# Substitutions in a minibinder against an ArsR/SmtB family regulator

The target is a metalloregulator ArsR/SmtB family transcription factor from Acinetobacter, or possibly one domain of it.

Target sequence: MDQINFFKCLADQTRLDILMLIVKQGERCVCDLTASLDLSQPKISRHLALLRTSGVLQDCRQGQWIYYSLQADLPQ

Starting binder sequence: MSAEIRRAAQLLKIFKKYVKNVDPGDEKQLKLFKKVFKTLKKRFSKFFGDEALEKVERYLAEAIAEAEEKNEALRFLLDDDDLEILDDDDD

Co-folded model of the target and the binder:
Amino acid sequence: MDQINFFKCLADQTRLDILMLIVKQGERCVCDLTASLDLSQPKISRHLALLRTSGVLQDCRQGQWIYYSLQADLPQ
Amino acid sequence: MSAEIRRAAQLLKIFKKYVKNVDPGDEKQLKLFKKVFKTLKKRFSKFFGDEALEKVERYLAEAIAEAEEKNEALRFLLDDDDLEILDDDDD
């Protein structure tokens, strides 16, 4: 992930609010974030996809749900 | 130290990795990074309060200053001093 694309991903207030919620509350699914931010589920899903692709978030399946958390392993 | 503070440090470690690699000669990268940094501070202040955030913001401000002058020295500071600052559990 190059620096410009990474910083462009974080230069959005909604994506930063998603990150702050995950930092504050731990892993969250789309439903949790949709309720907290009062935005449509497709819009939240699009933001989560961008954050995952940037390497900031990782996803994990827990039963039938997908949860998003901060990337655990960072290359040096 | 609370779980939310530890996750905040984890997020900032991710951010610092990309700050470490910013090209100071590339004005476009630098402007975009500074915009992200300002916005990130604003959101941190909203969600966490000032005391915990102040220590983290000082850490990031040092990273920015060193990235503009000495990229290698920034790597050294990230490994040692940043963890002590964020791990301020003696208070």
């Amino acid at each position: 992930m190059d620096q410009i694309n990474f910083f462009k991903c974080l230069a959005d207030q909604t994506r930063l609010d998603i990150l702050m919620l995950i930092v504050k509350q731990g892993e969250r699914c789309v439903c949790d974030l949709t309720a907290s931010l009062d935005l449509s589920q497709p819009k939240i899903s699009r933001h989560l996809a961008l954050l995952r692709t940037s390497g900031v978030l990782q996803d994990c399946r827990q039963g039938q749900w997908i949860y998003y958390s901060l990337q655990a392993d960072l290359p040096q | 130290m609370s779980a939310e503070i530890r996750r905040a440090a984890q997020l900032l470690k991710i951010f610092k990795k990309y700050v470490k690699n910013v090209d100071p000669g590339d004005e476009k990268q630098l402007k975009l990074f500074k915009k992200v940094f300002k916005t990130l501070k604003k959101r941190f202040s909203k969600f966490f309060g000032d005391e915990a955030l102040e220590k983290v913001e000082r850490y990031l401000a040092e990273a920015i200053a060193e990235a503009e002058e000495k990229n290698e020295a920034l790597r050294f500071l990230l490994d040692d001093d940043d963890l002590e600052i964020l791990d301020d559990d003696d208070d």

Every structure and every effect on binding described here comes from computation, not experiment.

Design 1. Substitutions are made in the baseline, the best binder so far. Binder Q10 touches target L70 and hydrogen-bonds to the Q71 backbone, binder F47 lies against target M20, L21 and K24, and binder L74 has no consistent contact. Would Q10R/F47N/L74Y be predicted to bind more weakly than the baseline, or more strongly? Result: probably neither, so the baseline stays. R10 bonds to the target A72 backbone instead, N47 keeps target M20 and K24, and Y74 still contributes no contact. The changes may be harmless or may cancel out.

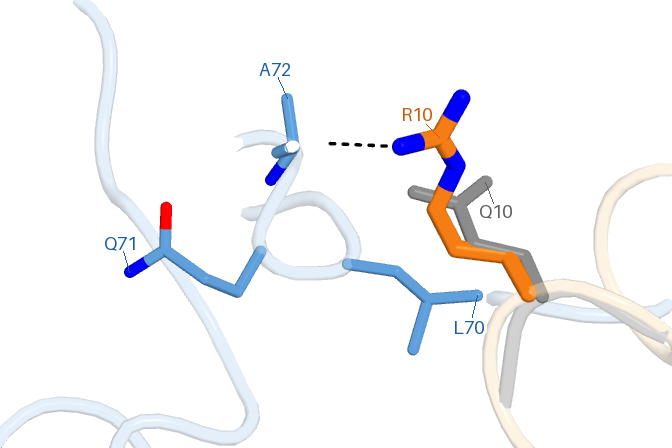
Q10R near target L70, Q71 and A72, with the old side chain gray, the new one orange and target residues blue. Dashes in these pictures mark polar contacts in a single prediction; the description keeps to bonds found in a majority of the models.

Design 2. Binder F33 and V36 both touch target F7, and V36 also meets target L10 and A11. What does F33Y/V36I do to the modelled strength of the complex? Result: it weakens it. Y33 slips off target F7, and I36 loses target A11. Both new side chains are larger, so this hydrophobic patch may have little room for an added hydroxyl or methyl group.

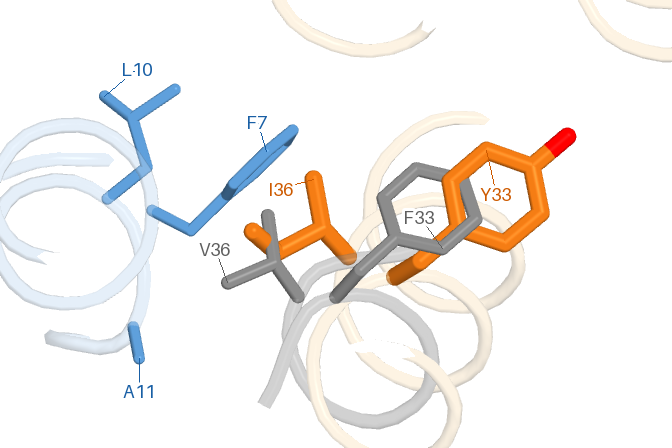
V36I and F33Y with target F7, L10 and A11.

Design 3. Binder Q10 sits by target L70 and Q71, while binder V22, in a loop, touches target F7. Is Q10R/V22I likely to reinforce the interaction? Result: yes, it is predicted to, and this becomes the baseline. R10 hydrogen-bonds to the backbones of target Q71 and A72 and touches L70, A72 and L74. I22 stays against target F7. Arginine's reach plausibly suits this target loop, but Q10R came with no gain in design 1, and neither substitution is tested alone.

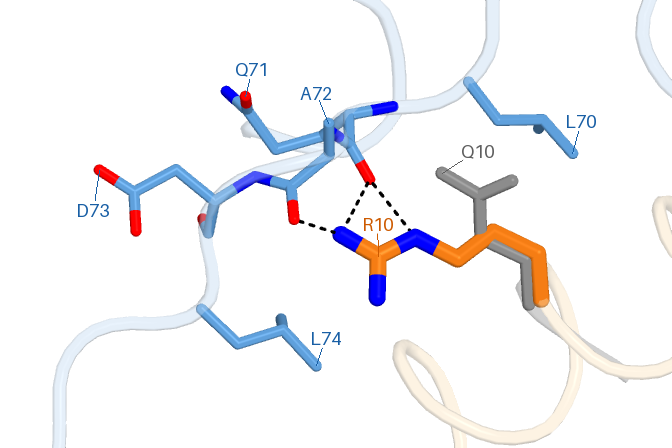
Q10R beside the target stretch from L70 to L74.

Design 4. Binder I14 contacts target F6, Q71 and L74. Binder R43 lies along target Q13 and L16 and forms a salt bridge with D17. Is I14L/R43I expected to be a stronger binder? Result: no, a weaker one. L14 keeps target F6 but trades Q71 and L74 for V56. I43 touches target L16 and M20 but cannot pair with D17. Either the lost charge pair or the altered shape at position 14 could be responsible.

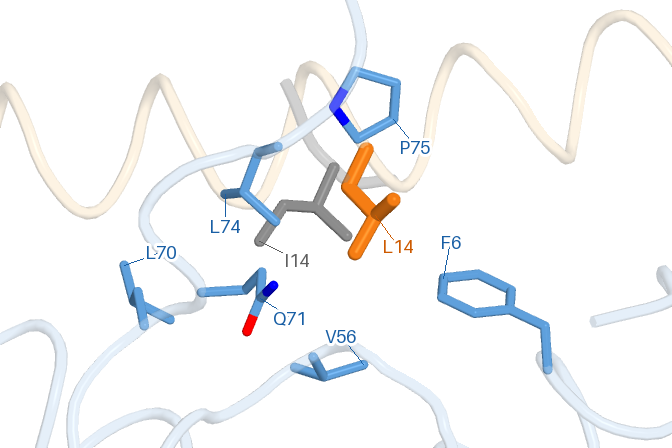
I14L among target F6, V56, Q71 and L74.

Design 5. Binder V36 touches target F7, L10 and A11, binder T39 reaches only target L16, and binder D89 has no lasting contact. Should V36A/T39M/D89P bind more weakly or more strongly in the model? Result: more strongly, and it becomes the baseline. A36 retains valine's partners, M39 spreads across target A11, D12, Q13 and L16, and P89 remains uninvolved. Long, flexible methionine probably covers surface that threonine cannot reach, though its share of the gain is not isolated.

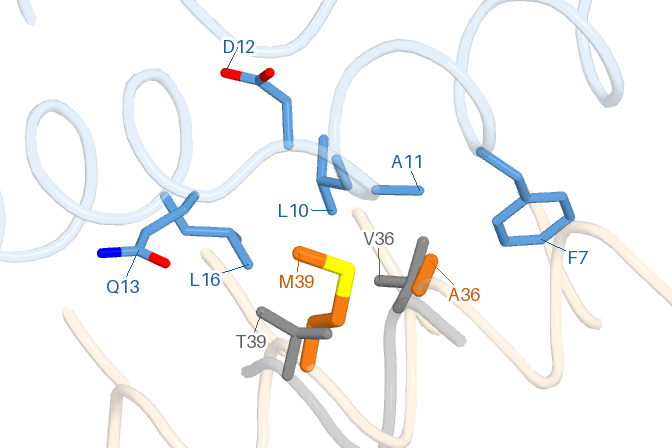
V36A and T39M with target F7, L10, A11, D12, Q13 and L16.

Design 6. Binder I14 rests against target F6 and L74, binder V19 against target F7, and binder F47 against target M20, L21 and K24. How does I14W/V19W/F47Q change the predicted strength of the complex? Result: it weakens it greatly. W14 adds target V56, Q71 and P75, yet W19 only grazes target F7. Q47 stays by target M20 and K24. Elsewhere, binder L11 loses target L19 and V23, and the salt bridge from binder E4 to target K24 breaks. The bulky tryptophans may keep the first helix from seating properly.

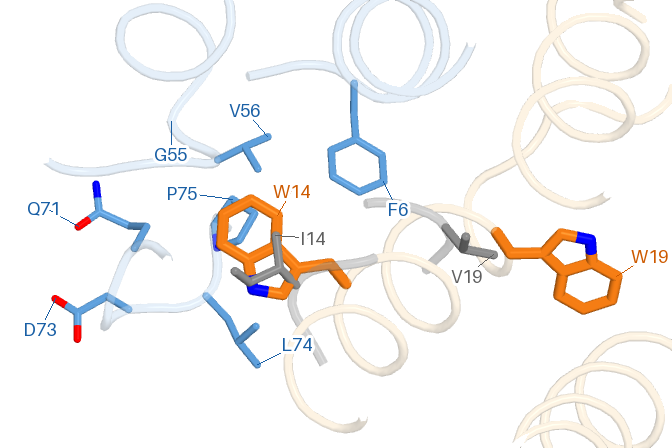
I14W and V19W with target F6, V56, Q71, L74 and P75.

Design 7. Binder L11, in the first helix, nestles against target L19, V23 and L70. Is the modelled interaction reinforced by L11K? Result: no, it is severely undermined. The variant cannot be placed on the target with confidence, so its contacts are unknown. Lysine would put a charge among hydrophobic side chains, probably shedding water without gaining a compensating partner.

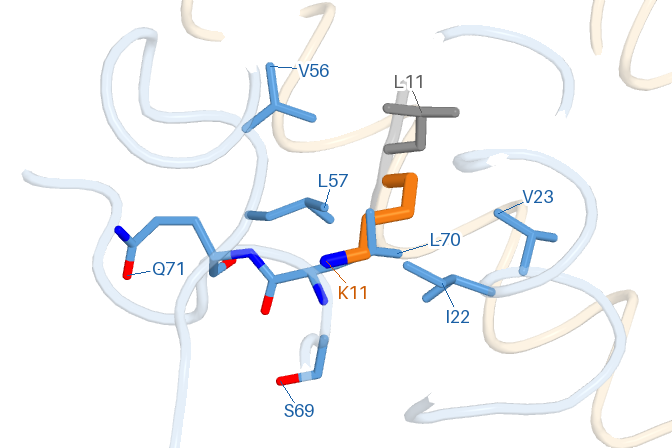
L11K, with the variant laid onto the earlier design's pose, near target I22, V23, V56 and L70.

Design 8. Binder R7 hydrogen-bonds to the backbones of target I22, V23 and K24 and touches V23, G26 and L70. Binder I22 contacts target F7. Is R7I/I22Y predicted to be a stronger binder? Result: no, it is predicted to be weaker. I7 keeps only target V23, and Y22 leaves target F7 while its backbone bonds to target Q3. The binder's E4 salt bridge also goes. Arginine probably caps the end of a target helix, which isoleucine's side chain cannot do, although I22Y may contribute.

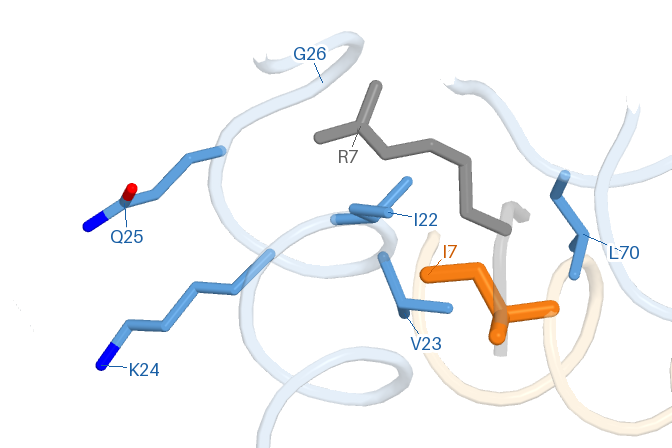
R7I near target I22, V23, K24, G26 and L70.

Design 9. Binder L32 touches target I4 and K8, and binder F47 touches target M20, L21 and K24. Would L32I/F47L be expected to bind more weakly or more strongly? Result: about equally, so the baseline stays. I32 exchanges target I4 for F7, and L47 keeps only target K24. Together with design 1, this suggests that position 47 does not need an aromatic ring.

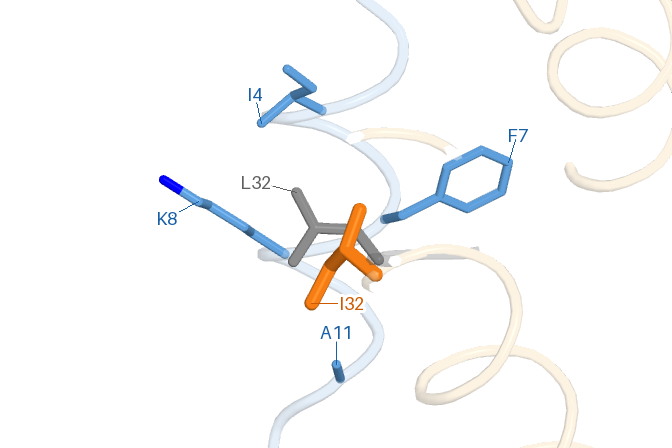
L32I with target I4, F7 and K8.

Design 10. Binder R7 bonds to the target backbone from I22 to K24. What does R7F do to the computed strength of the complex? Result: it weakens it. F7 of the binder finds target M20, V23 and L70, but the hydrogen bonds vanish, along with the salt bridge from binder E4 to target K24. This lone substitution shows that position 7 matters, and suggests that hydrophobic contact cannot replace arginine's polar network.

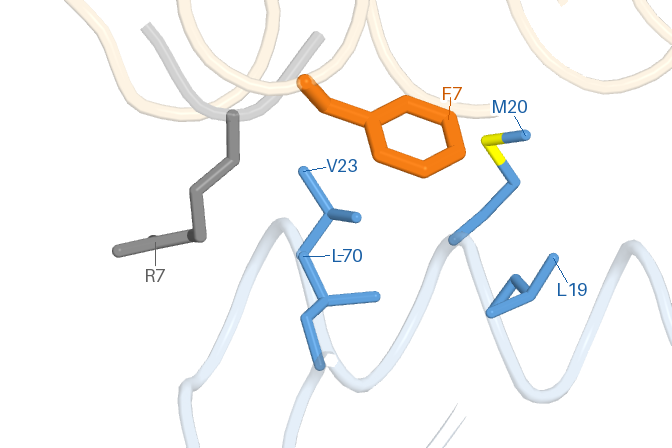
R7F, with the old binder laid onto the new pose, near target L19, M20, V23 and L70.

Design 11. Binder Y18 touches target D2, Q3, F6 and F7 and hydrogen-bonds to the target S54 backbone. Is Y18M likely to reinforce the interaction? Result: yes, predicted binding strengthens, and this becomes the baseline. M18 keeps target Q3, F6 and F7 but gives up D2 and the hydrogen bond, while binder L11 loses target L19 and V23. These contacts do not explain the gain. Flexible methionine may simply fit the target's two phenylalanines better than a rigid ring does.

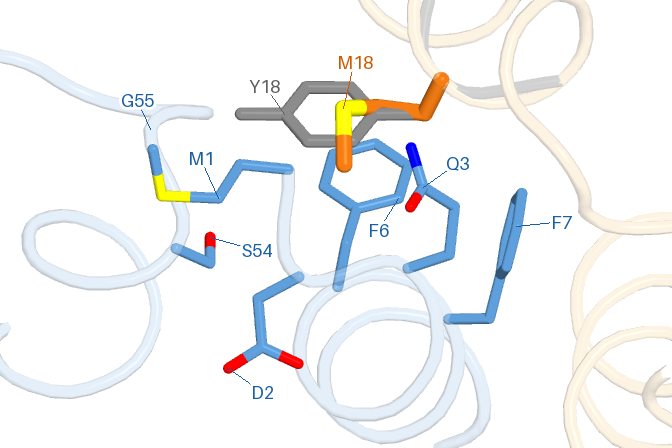
Y18M with target D2, Q3, F6, F7 and S54.

Design 12. Binder F15 meets target F6, F7 and L10, and binder K17 touches target P75 and bonds to its backbone. Is F15M/K17R a stronger binder in the model? Result: no, a weaker one. M15 retains only target L10, while R17 shifts to target L74 and the Q76 backbone. Since position 17 still makes a hydrogen bond, the lost aromatic packing is the likelier cause.

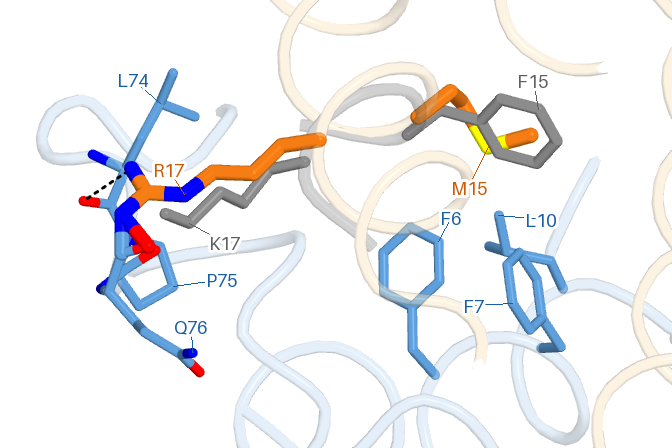
K17R and F15M with target F6, F7, L10, L74, P75 and Q76.

Design 13. Binder R7 holds the target backbone at I22, V23 and K24, and binder F15 lies against target F6, F7 and L10. Would R7N/F15M be predicted to bind more weakly or more strongly? Result: far more weakly. N7 touches and bonds to target V23 alone, and M15 again keeps only target L10. Asparagine is polar but seems too short to stand in for arginine, and the two losses probably compound.

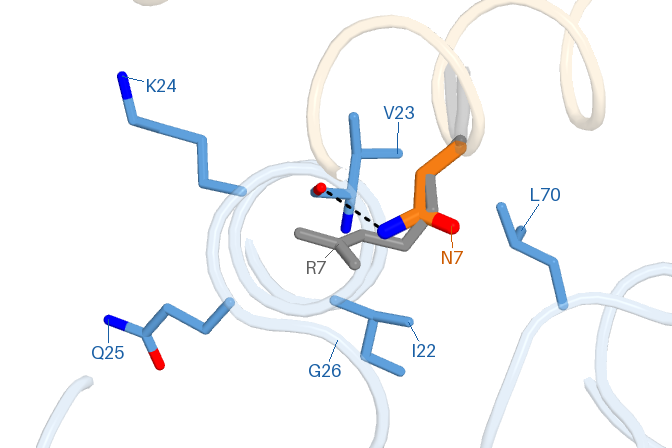
R7N beside target I22, V23, K24 and L70.

Design 14. Binder R7 bonds to target I22, V23 and K24, binder L32 touches target I4, F7 and K8, and binder F47 meets target M20 and K24. What is R7N/L32A/F47N expected to do to the strength of the complex? Result: weaken it. N7 again reaches only target V23, and A32 merely brushes leucine's former partners. N47 keeps target M20 and its own backbone's bond to K24. The drop is smaller than in design 13, which fits a real cost from F15M there, although the other substitutions differ too.

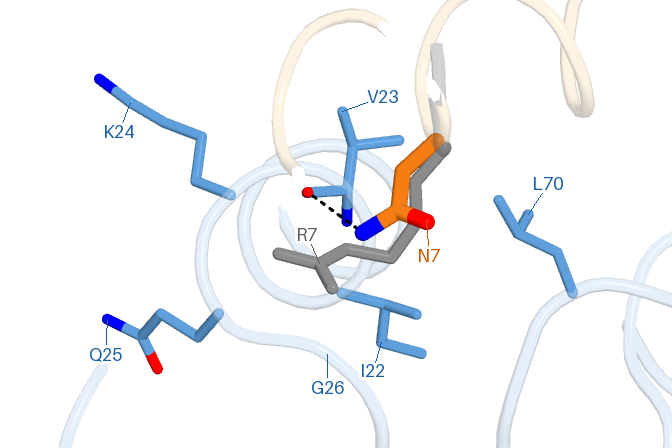
R7N with the target stretch from I22 to G26.

Design 15. Binder K28 touches target I4 and sits near the like charge of target K8, while binder K35 touches target A11. Is the predicted interaction reinforced by K28R/K35R? Result: no, it is likely left as is, and the baseline stays. Both arginines keep the lysines' contacts, and R28 remains near target K8. With the charges preserved, little reason for a difference is apparent.

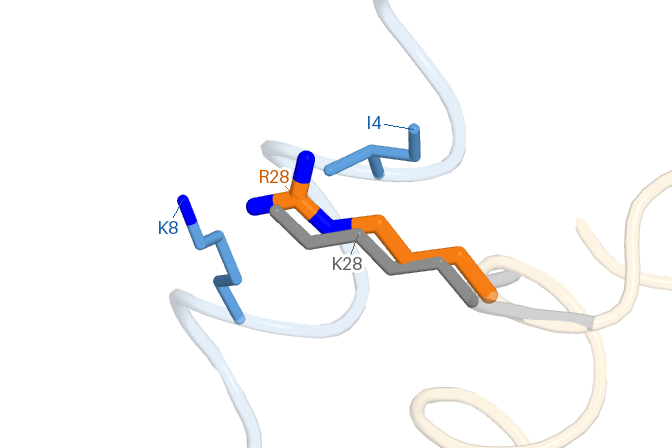
K28R near target I4 and K8.

Design 16. Binder E4 forms a salt bridge with target K24, binder L11 touches target L70, and binder L32 touches target I4, F7 and K8. Is E4Q/L11E/L32S predicted to be a stronger binder? Result: no, a far weaker one. No reliable bound arrangement emerges. Given design 7, a charge of either sign at position 11 is probably costly, though removing the E4 charge and the L32 hydrocarbon may add to the loss.

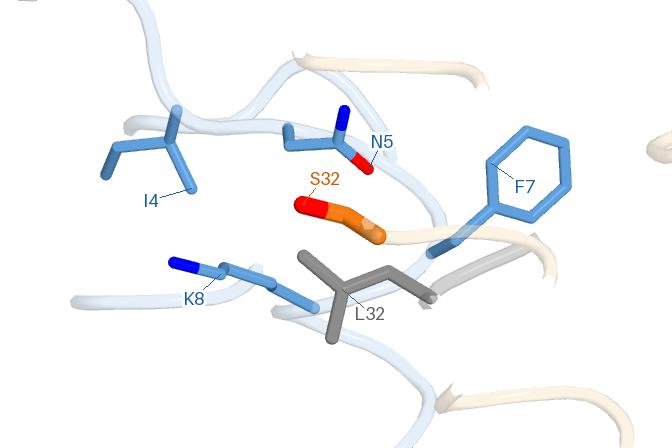
L32S near target I4, F7 and K8.

The best binder is design 11, which carries Q10R/Y18M/V22I/V36A/T39M/D89P and is predicted to bind far more strongly than the start.

Final binder sequence: MSAEIRRAARLLKIFKKMVKNIDPGDEKQLKLFKKAFKMLKKRFSKFFGDEALEKVERYLAEAIAEAEEKNEALRFLLDDDDLEILDDPDD

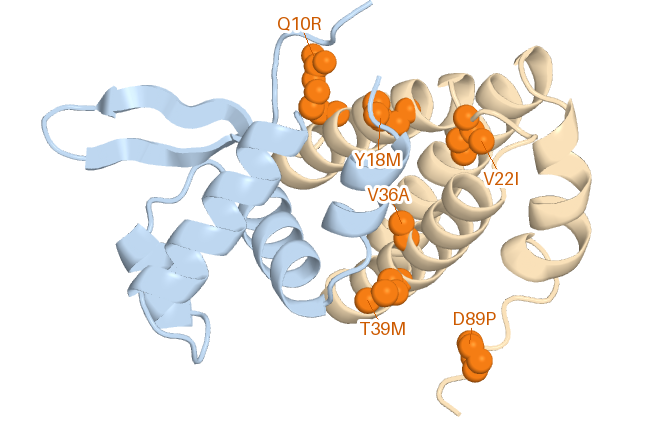
The final complex, with the target pale blue, the binder pale orange and the side chains that differ from the start as orange spheres.

The predictions favor hydrophobic cover for target F6, F7 and L10, supplied by binder I14, F15, M18, V19, I22, F33 and A36. Methionine is preferred to tyrosine at position 18, while phenylalanine appears preferable to methionine at 15. Binder L11, by target L70, should stay hydrophobic.

Around this core, the predictions favor long side chains. Binder R7 bonds to the target backbone from I22 to K24, and every design replacing it fares worse. With less certainty, they support binder R10 by target A72, binder M39 between target A11 and L16, and salt bridges from binder E4 and R43 to target K24 and D17. Position 47 seems tolerant, and arginine appears to serve as well as lysine at 28 and 35.

The clearest things to avoid are a charge at binder position 11 and a short or nonpolar residue at 7. Extra bulk at 14, 19, 33 or 36 also looks unfavorable, though it is only tested in combinations.